Designing a minibinder against a haloacid dehalogenase from Chloroflexota

A tryptophan stands out on the helical surface considered here, among charged, polar and aliphatic neighbours. The target is a haloacid dehalogenase from Chloroflexota, possibly a single domain of it, and the binder was a helical miniprotein of 69 residues.

Target sequence: MDITAKVRGALGGLERLAASIPGYKGYKEKEMRREADKLLRMHLARQLEEQWRRLPDLQKRLIEAGQLELVDDLEGAVMGLQTIVDRLKTASYGYAGFFDAVKVKEEQLDALHRFDEALLSEVPKVAEGIDKVATAIAAKEGMAEAIAELAATVRRIGETLHQRQDVMLQAS

Starting binder sequence: DEDDEIERMYLYLIRKRRLRLAEAIDRFEEDGDEDGEEQVERRLKLFLFLLMEYRRFRRRRRRRRRRRR

All structures and binding effects described here came from computation, and none was measured. Each variant was made by mutating the running best and was then compared with it. The starting binder had no reliably predicted position on the target.

1. After Arg17Tyr and Gln39Arg, predicted binding improved. The binder now took up a defined position. Tyr17, in its first helix, hydrogen-bonded to target Gln59 and lay against Val71 and Glu75. Arg39, in its second, rested on target Trp52 and Gln82 and formed a salt bridge with Asp86, despite the like charge of Lys89 nearby. Either mutation or both could have anchored the complex, and both were carried forward.

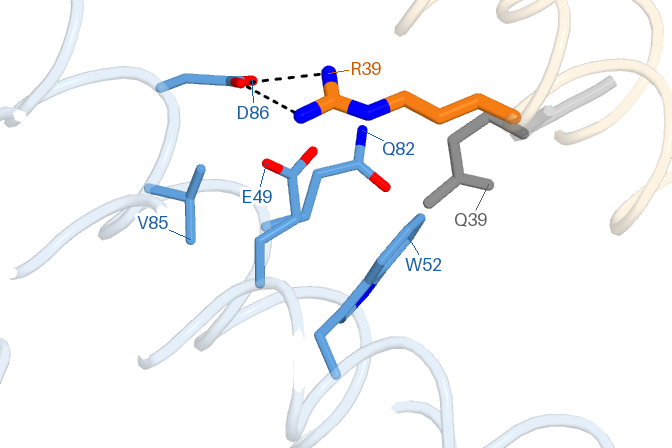
Gln39Arg near target Trp52, Gln82 and Asp86, with the old side chain gray, the new one orange and target residues blue. Dashes in these pictures mark polar contacts in a single prediction; some don't hold up in repeat predictions, and the text doesn't count them.

2. The Leu46Phe change hurt predicted binding severely. Leu46, in the binder's second helix, had fitted against target Gln59, whereas the variant could not be placed with confidence. A rigid ring was probably too bulky for that space, and leucine stayed.

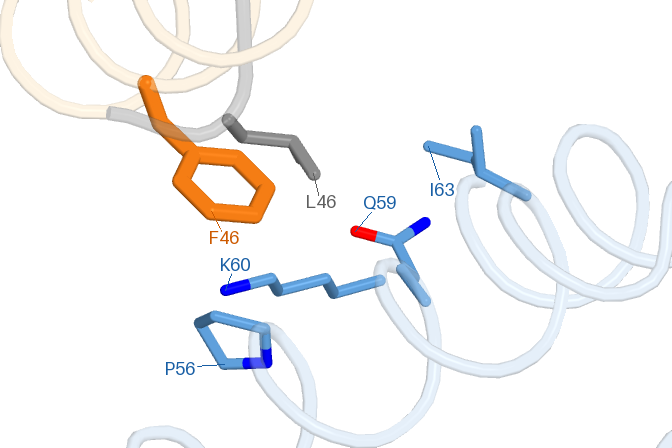
Leu46Phe with target Pro56, Gln59, Lys60 and Ile63.

3. When Tyr10Phe and Leu13Asn were introduced together, predicted binding declined sharply. Both original first-helix residues had touched target Leu68, and Leu13 had also reached Asp72. The variant had no dependable binding mode and was discarded. A polar amide may have suited this hydrophobic contact poorly, although this variant alone could not separate the mutations.

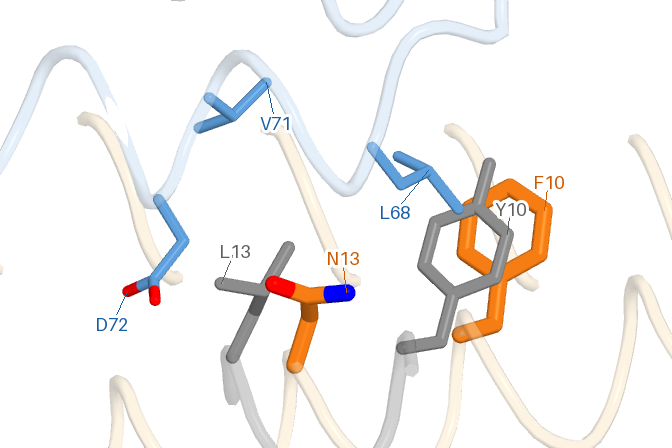
Leu13Asn and Tyr10Phe with target Leu68, Val71 and Asp72.

4. After Arg20Lys and Leu50Phe, computed binding was greatly reduced. Binder Arg20 had paired with target Glu75 and leaned on Met79, while binder Leu50 had met target Ile63. No convincing complex remained. Lysine kept the charge but lacked arginine's broad guanidinium group, and phenylalanine added bulk, so either could have been responsible. Neither was kept.

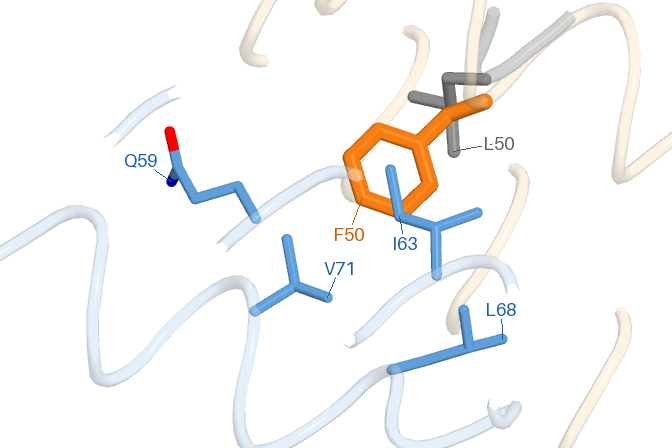
Leu50Phe, laid onto the earlier design's pose, with target Gln59, Ile63, Leu68 and Val71.

5. The Arg20Gln and Arg39Glu changes hurt modelled binding badly. The two arginines had formed salt bridges with target Glu75 and Asp86, respectively. Glutamine removed one charge and glutamate reversed the other, plausibly bringing repulsion from Asp86. The binder's position became uncertain, and both arginines were retained.

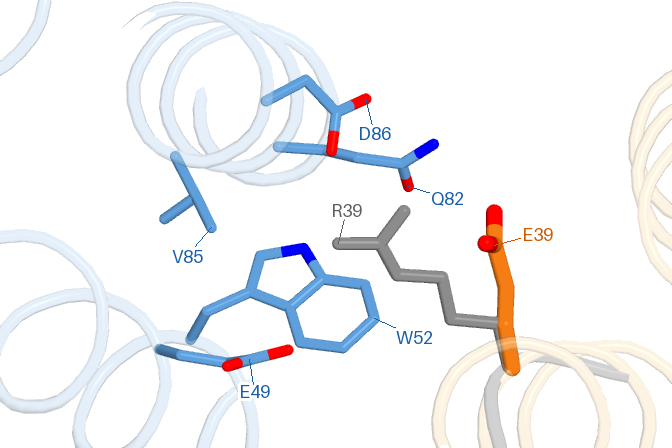
Arg39Glu, laid onto the earlier design's pose, with target Glu49, Trp52 and Asp86.

6. When Phe49Glu was introduced, predicted binding declined. The binder's ring had covered target Lys60, Ile63 and Glu64, but the variant found no reliable placement. Glutamate might have paired with the lysine, yet lost hydrophobic contact and the nearby acid apparently mattered more. Phenylalanine stayed.

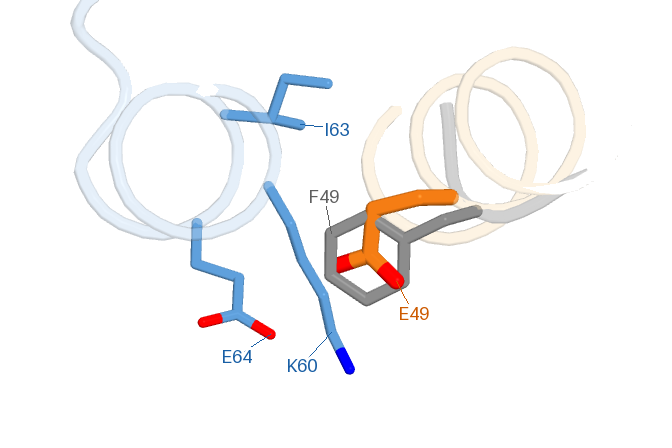
Phe49Glu with target Lys60, Ile63 and Glu64.

7. After Glu38Gln and Leu46Asn, computed binding fell steeply. Binder Glu38 had formed a salt bridge with target Arg53, and binder Leu46 had lain against target Gln59. Removing the charge from one and making the other polar left no trustworthy model of the complex. The damage could not be apportioned, and both mutations were dropped.

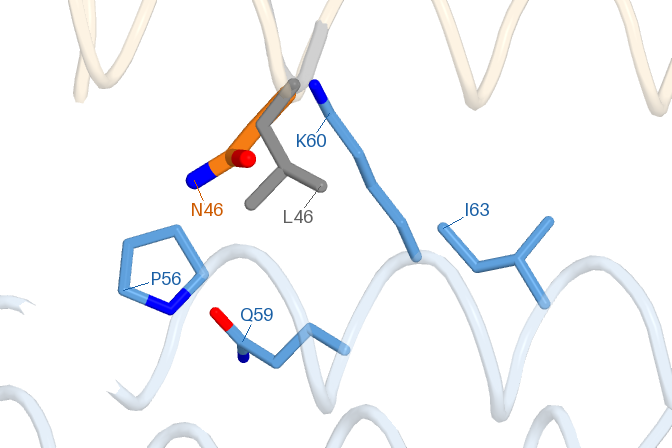
Leu46Asn, laid onto the earlier design's pose, with target Pro56, Gln59, Lys60 and Ile63.

8. The Tyr12Arg and Arg39Tyr changes were about neutral for predicted binding. Binder residue 12 lost its contact with target Asp72. Tyr39 gave up the bridge to target Asp86 but hydrogen-bonded to Trp52 and packed against Trp52, Arg53 and Pro56. Elsewhere, binder Arg27 gained contact with target Trp52, while binder Asp35 and Glu38 lost their bridges to target Lys89 and Arg53. Gains and losses seemingly balanced, and the running best stood.

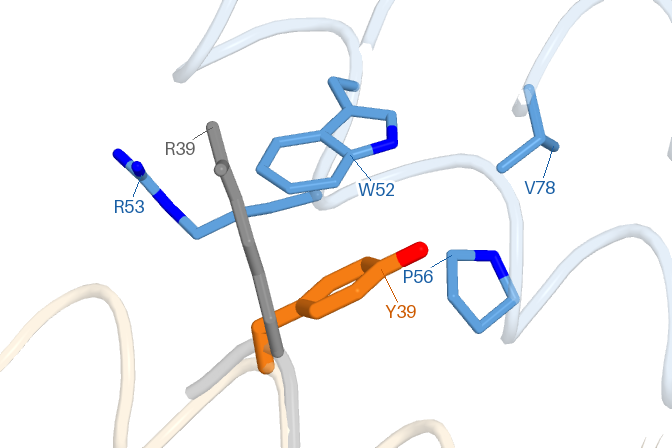
Arg39Tyr, with the old binder laid onto the new pose, beside target Trp52, Arg53 and Pro56.

9. When Lys16His was introduced, modelled binding declined sharply. Lys16, in the binder's first helix, had formed a salt bridge with target Asp72. Histidine is shorter and mostly uncharged at neutral pH, which may explain why the variant had no well-defined position. Lysine was retained.

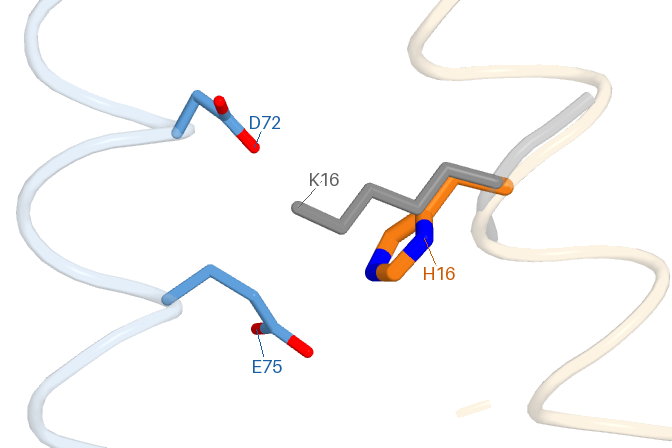
Lys16His, laid onto the earlier design's pose, with target Asp72 and Glu75.

10. After Leu50Trp, predicted binding was reduced. The binder's leucine had touched target Ile63, whereas the tryptophan variant could not be confidently positioned. Together with variant 4, this suggested limited room for an aromatic ring there. Leucine stayed.

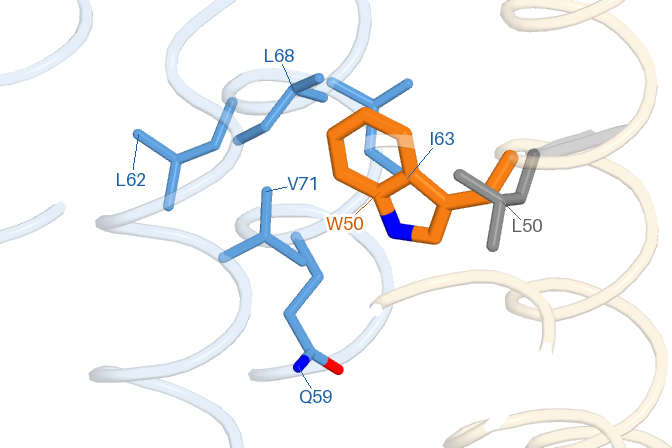
Leu50Trp, laid onto the earlier design's pose, with target Gln59, Ile63, Leu68 and Val71.

11. The Tyr10Phe change helped predicted binding. The binder's ring lay against target Leu68 both before and after, so the contacts did not explain the gain, though losing a hydroxyl may have suited that nonpolar neighbour. The mutation was carried forward. Its benefit here pointed to Leu13Asn as the likely problem in variant 3.

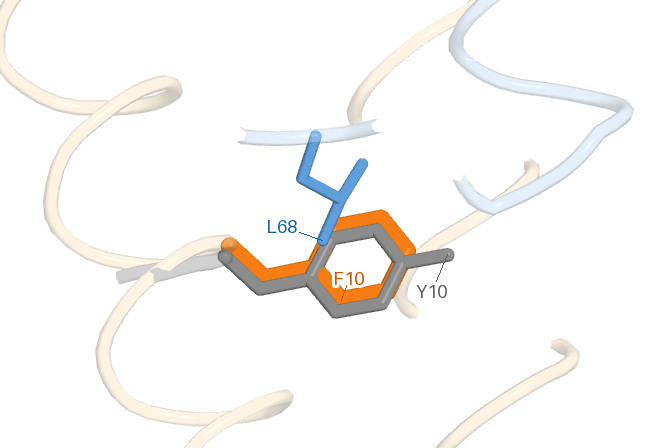
Tyr10Phe beside target Leu68.

12. When Arg39Ile was introduced, computed binding declined. In the current running best, Arg39 formed salt bridges with target Glu49 as well as Asp86. Isoleucine still touched target Trp52 and Gln82 but could engage neither acid. Nonpolar packing alone appeared insufficient, and arginine was kept.

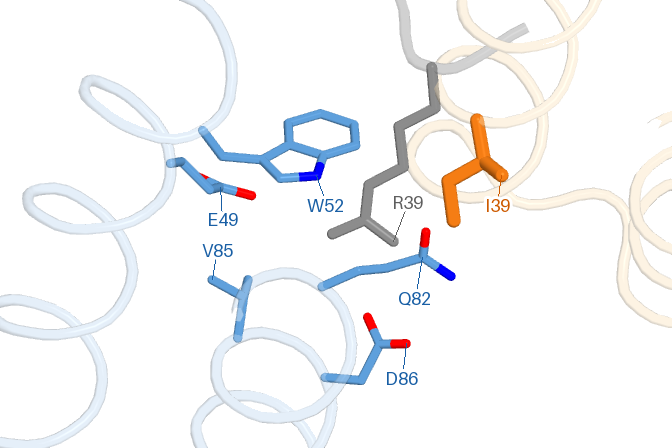
Arg39Ile with target Glu49, Trp52, Gln82 and Asp86.

13. After Met9Tyr, predicted binding was weaker. Both side chains met target Leu68 and Glu69. Further along, binder Lys16 gained packing against target Asp72, but binder Tyr17 lost its hydrogen bond to target Gln59, and binder Glu38 its packing on target Arg53. The stiffer ring may have nudged the binder out of alignment. Methionine stayed.

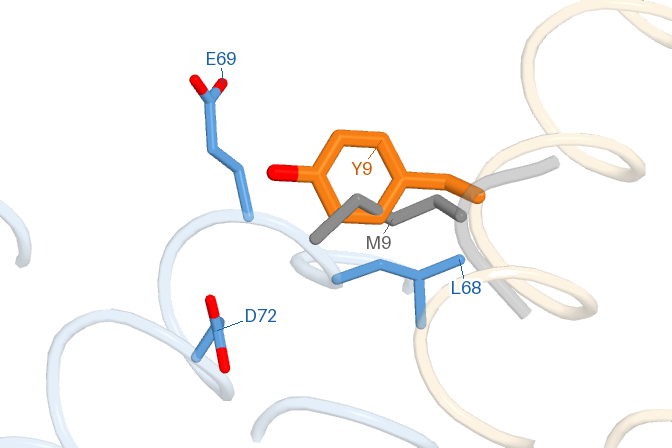
Met9Tyr with target Leu68, Glu69 and Asp72.

14. The Arg39Ser change hurt modelled binding. Serine only grazed target Trp52, and the contacts with Gln82, Glu49 and Asp86 disappeared, so arginine was again retained. With the isoleucine and tyrosine variants, this suggested that binder position 39 needed a large side chain able to pack and make polar interactions.

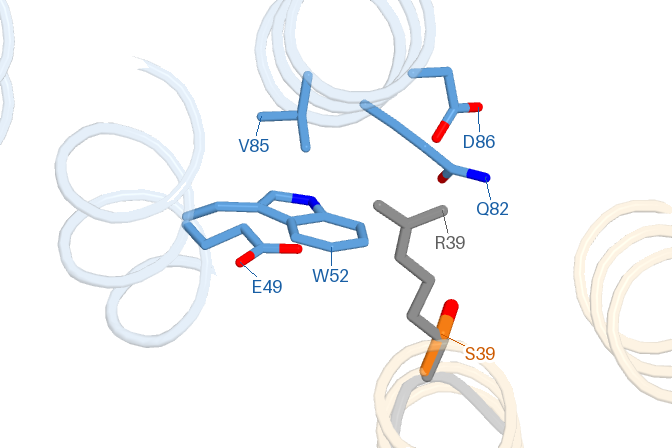
Arg39Ser with target Glu49, Trp52, Gln82 and Asp86.

15. When Lys45Asp was introduced, predicted binding improved greatly. Lys45, in the binder's second helix, had made no lasting contact, whereas aspartate formed a salt bridge with target Lys60. Binder Phe49 lost its contact with target Glu64. The gain could have reflected the new ion pair, the removal of a positive charge near Lys60, or both. The variant became the running best.

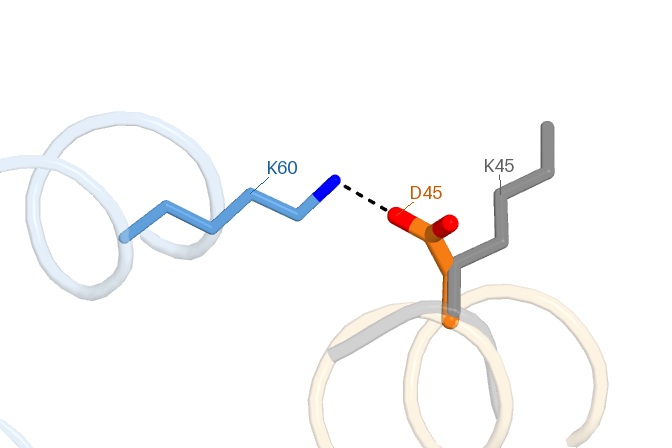
Lys45Asp beside target Lys60.

16. After Arg27Tyr and Asp45Asn, computed binding was essentially unchanged. The binder lost its salt bridges from residue 27 to target Asp86 and from residue 45 to target Lys60, leaving only glancing contacts. Binder Arg39 was no longer close to the like charge of target Lys89, which may have compensated. The result also hinted that removing Lys45 had mattered more than adding an acid. Neither mutation was adopted.

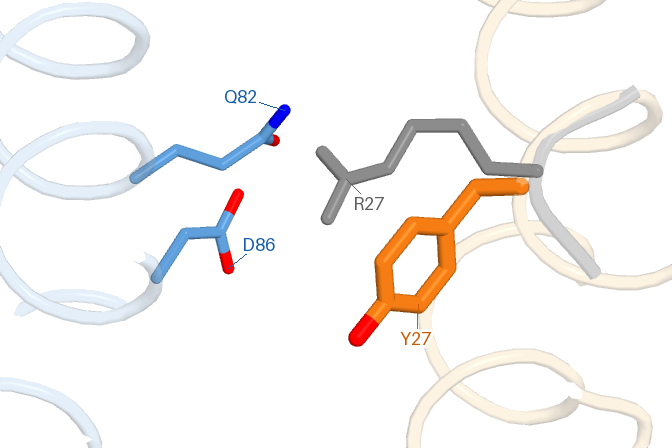
Arg27Tyr with target Gln82 and Asp86.

17. The Asp35Thr and Arg42Val changes helped predicted binding. Binder Asp35 had paired with target Lys89 but sat near the acidic Glu49, whereas threonine hydrogen-bonded to Lys89 without that conflict. Binder Arg42 had touched target Trp52 and hydrogen-bonded to the backbone of Arg53, at the cost of bringing positive charges together. Valine instead nestled against target Trp52 and Pro56. Relief of repulsion plausibly contributed at either site, and both mutations were carried forward.

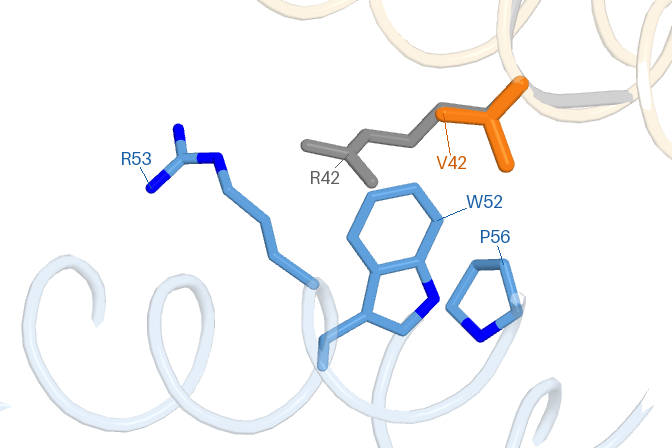
Arg42Val with target Trp52, Arg53 and Pro56.

18. When Arg55Ala was introduced, predicted binding held steady. Neither side chain at this position in the binder's second helix made persistent contact with the target, which probably explained the indifference. The running best was left as it was.

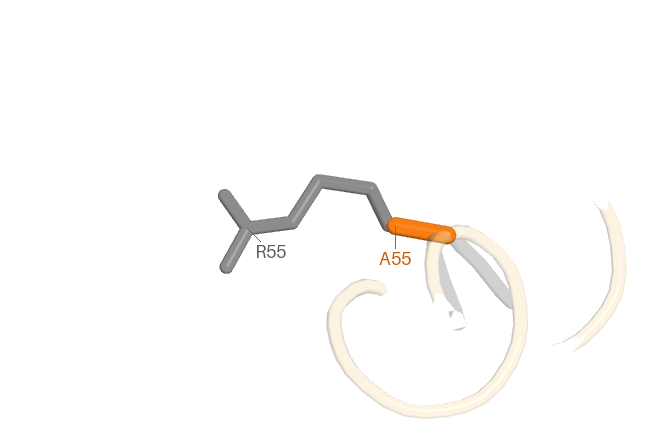
Arg55Ala, with no target residue close enough to be drawn.

The best design overall was variant 17, which carried Tyr10Phe, Arg17Tyr, Asp35Thr, Gln39Arg, Arg42Val and Lys45Asp. Its interface was modelled with confidence, and its predicted binding was far better than that of the starting binder.

Final binder sequence: DEDDEIERMFLYLIRKYRLRLAEAIDRFEEDGDETGEERVEVRLDLFLFLLMEYRRFRRRRRRRRRRRR

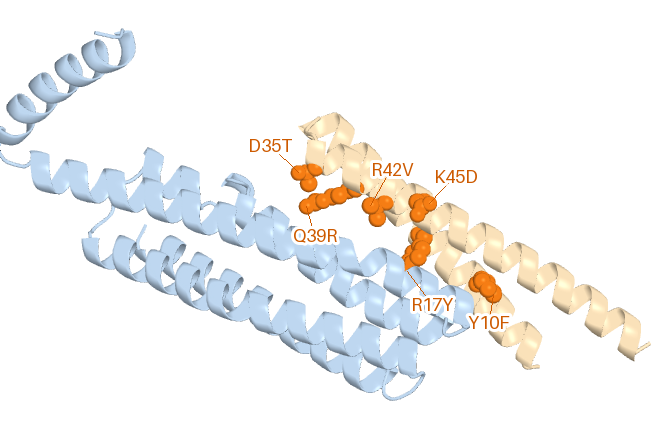
The whole final complex, with the target pale blue, the binder pale orange and side chains that differ from the start shown as orange spheres.

Along the binder's first helix, the predictions favored nonpolar Met9, Phe10 and Leu13 around target Leu68, and Tyr17 within hydrogen-bonding reach of target Gln59 and Glu75. Long, positive side chains at binder positions 16 and 20 matched target Asp72 and Glu75.

Along the second helix, they favored Arg39 lying across target Trp52 toward Asp86, and the uncharged pair Thr35 and Val42 beside target Lys89 and Trp52, respectively. Position 45 suited an acidic, or perhaps neutral, residue facing target Lys60. Binder Leu46, Phe49 and Leu50 supplied nonpolar packing against target Gln59 and Ile63.

The predictions argued against aromatic rings at binder positions 46 and 50, tyrosine at 9, histidine at 16, a small or purely aliphatic residue at 39, lysine at 45, and glutamate at 49 or, probably, asparagine at 13. Overall, they favored close-fitting hydrophobic side chains bordered by charges that complemented the target's own.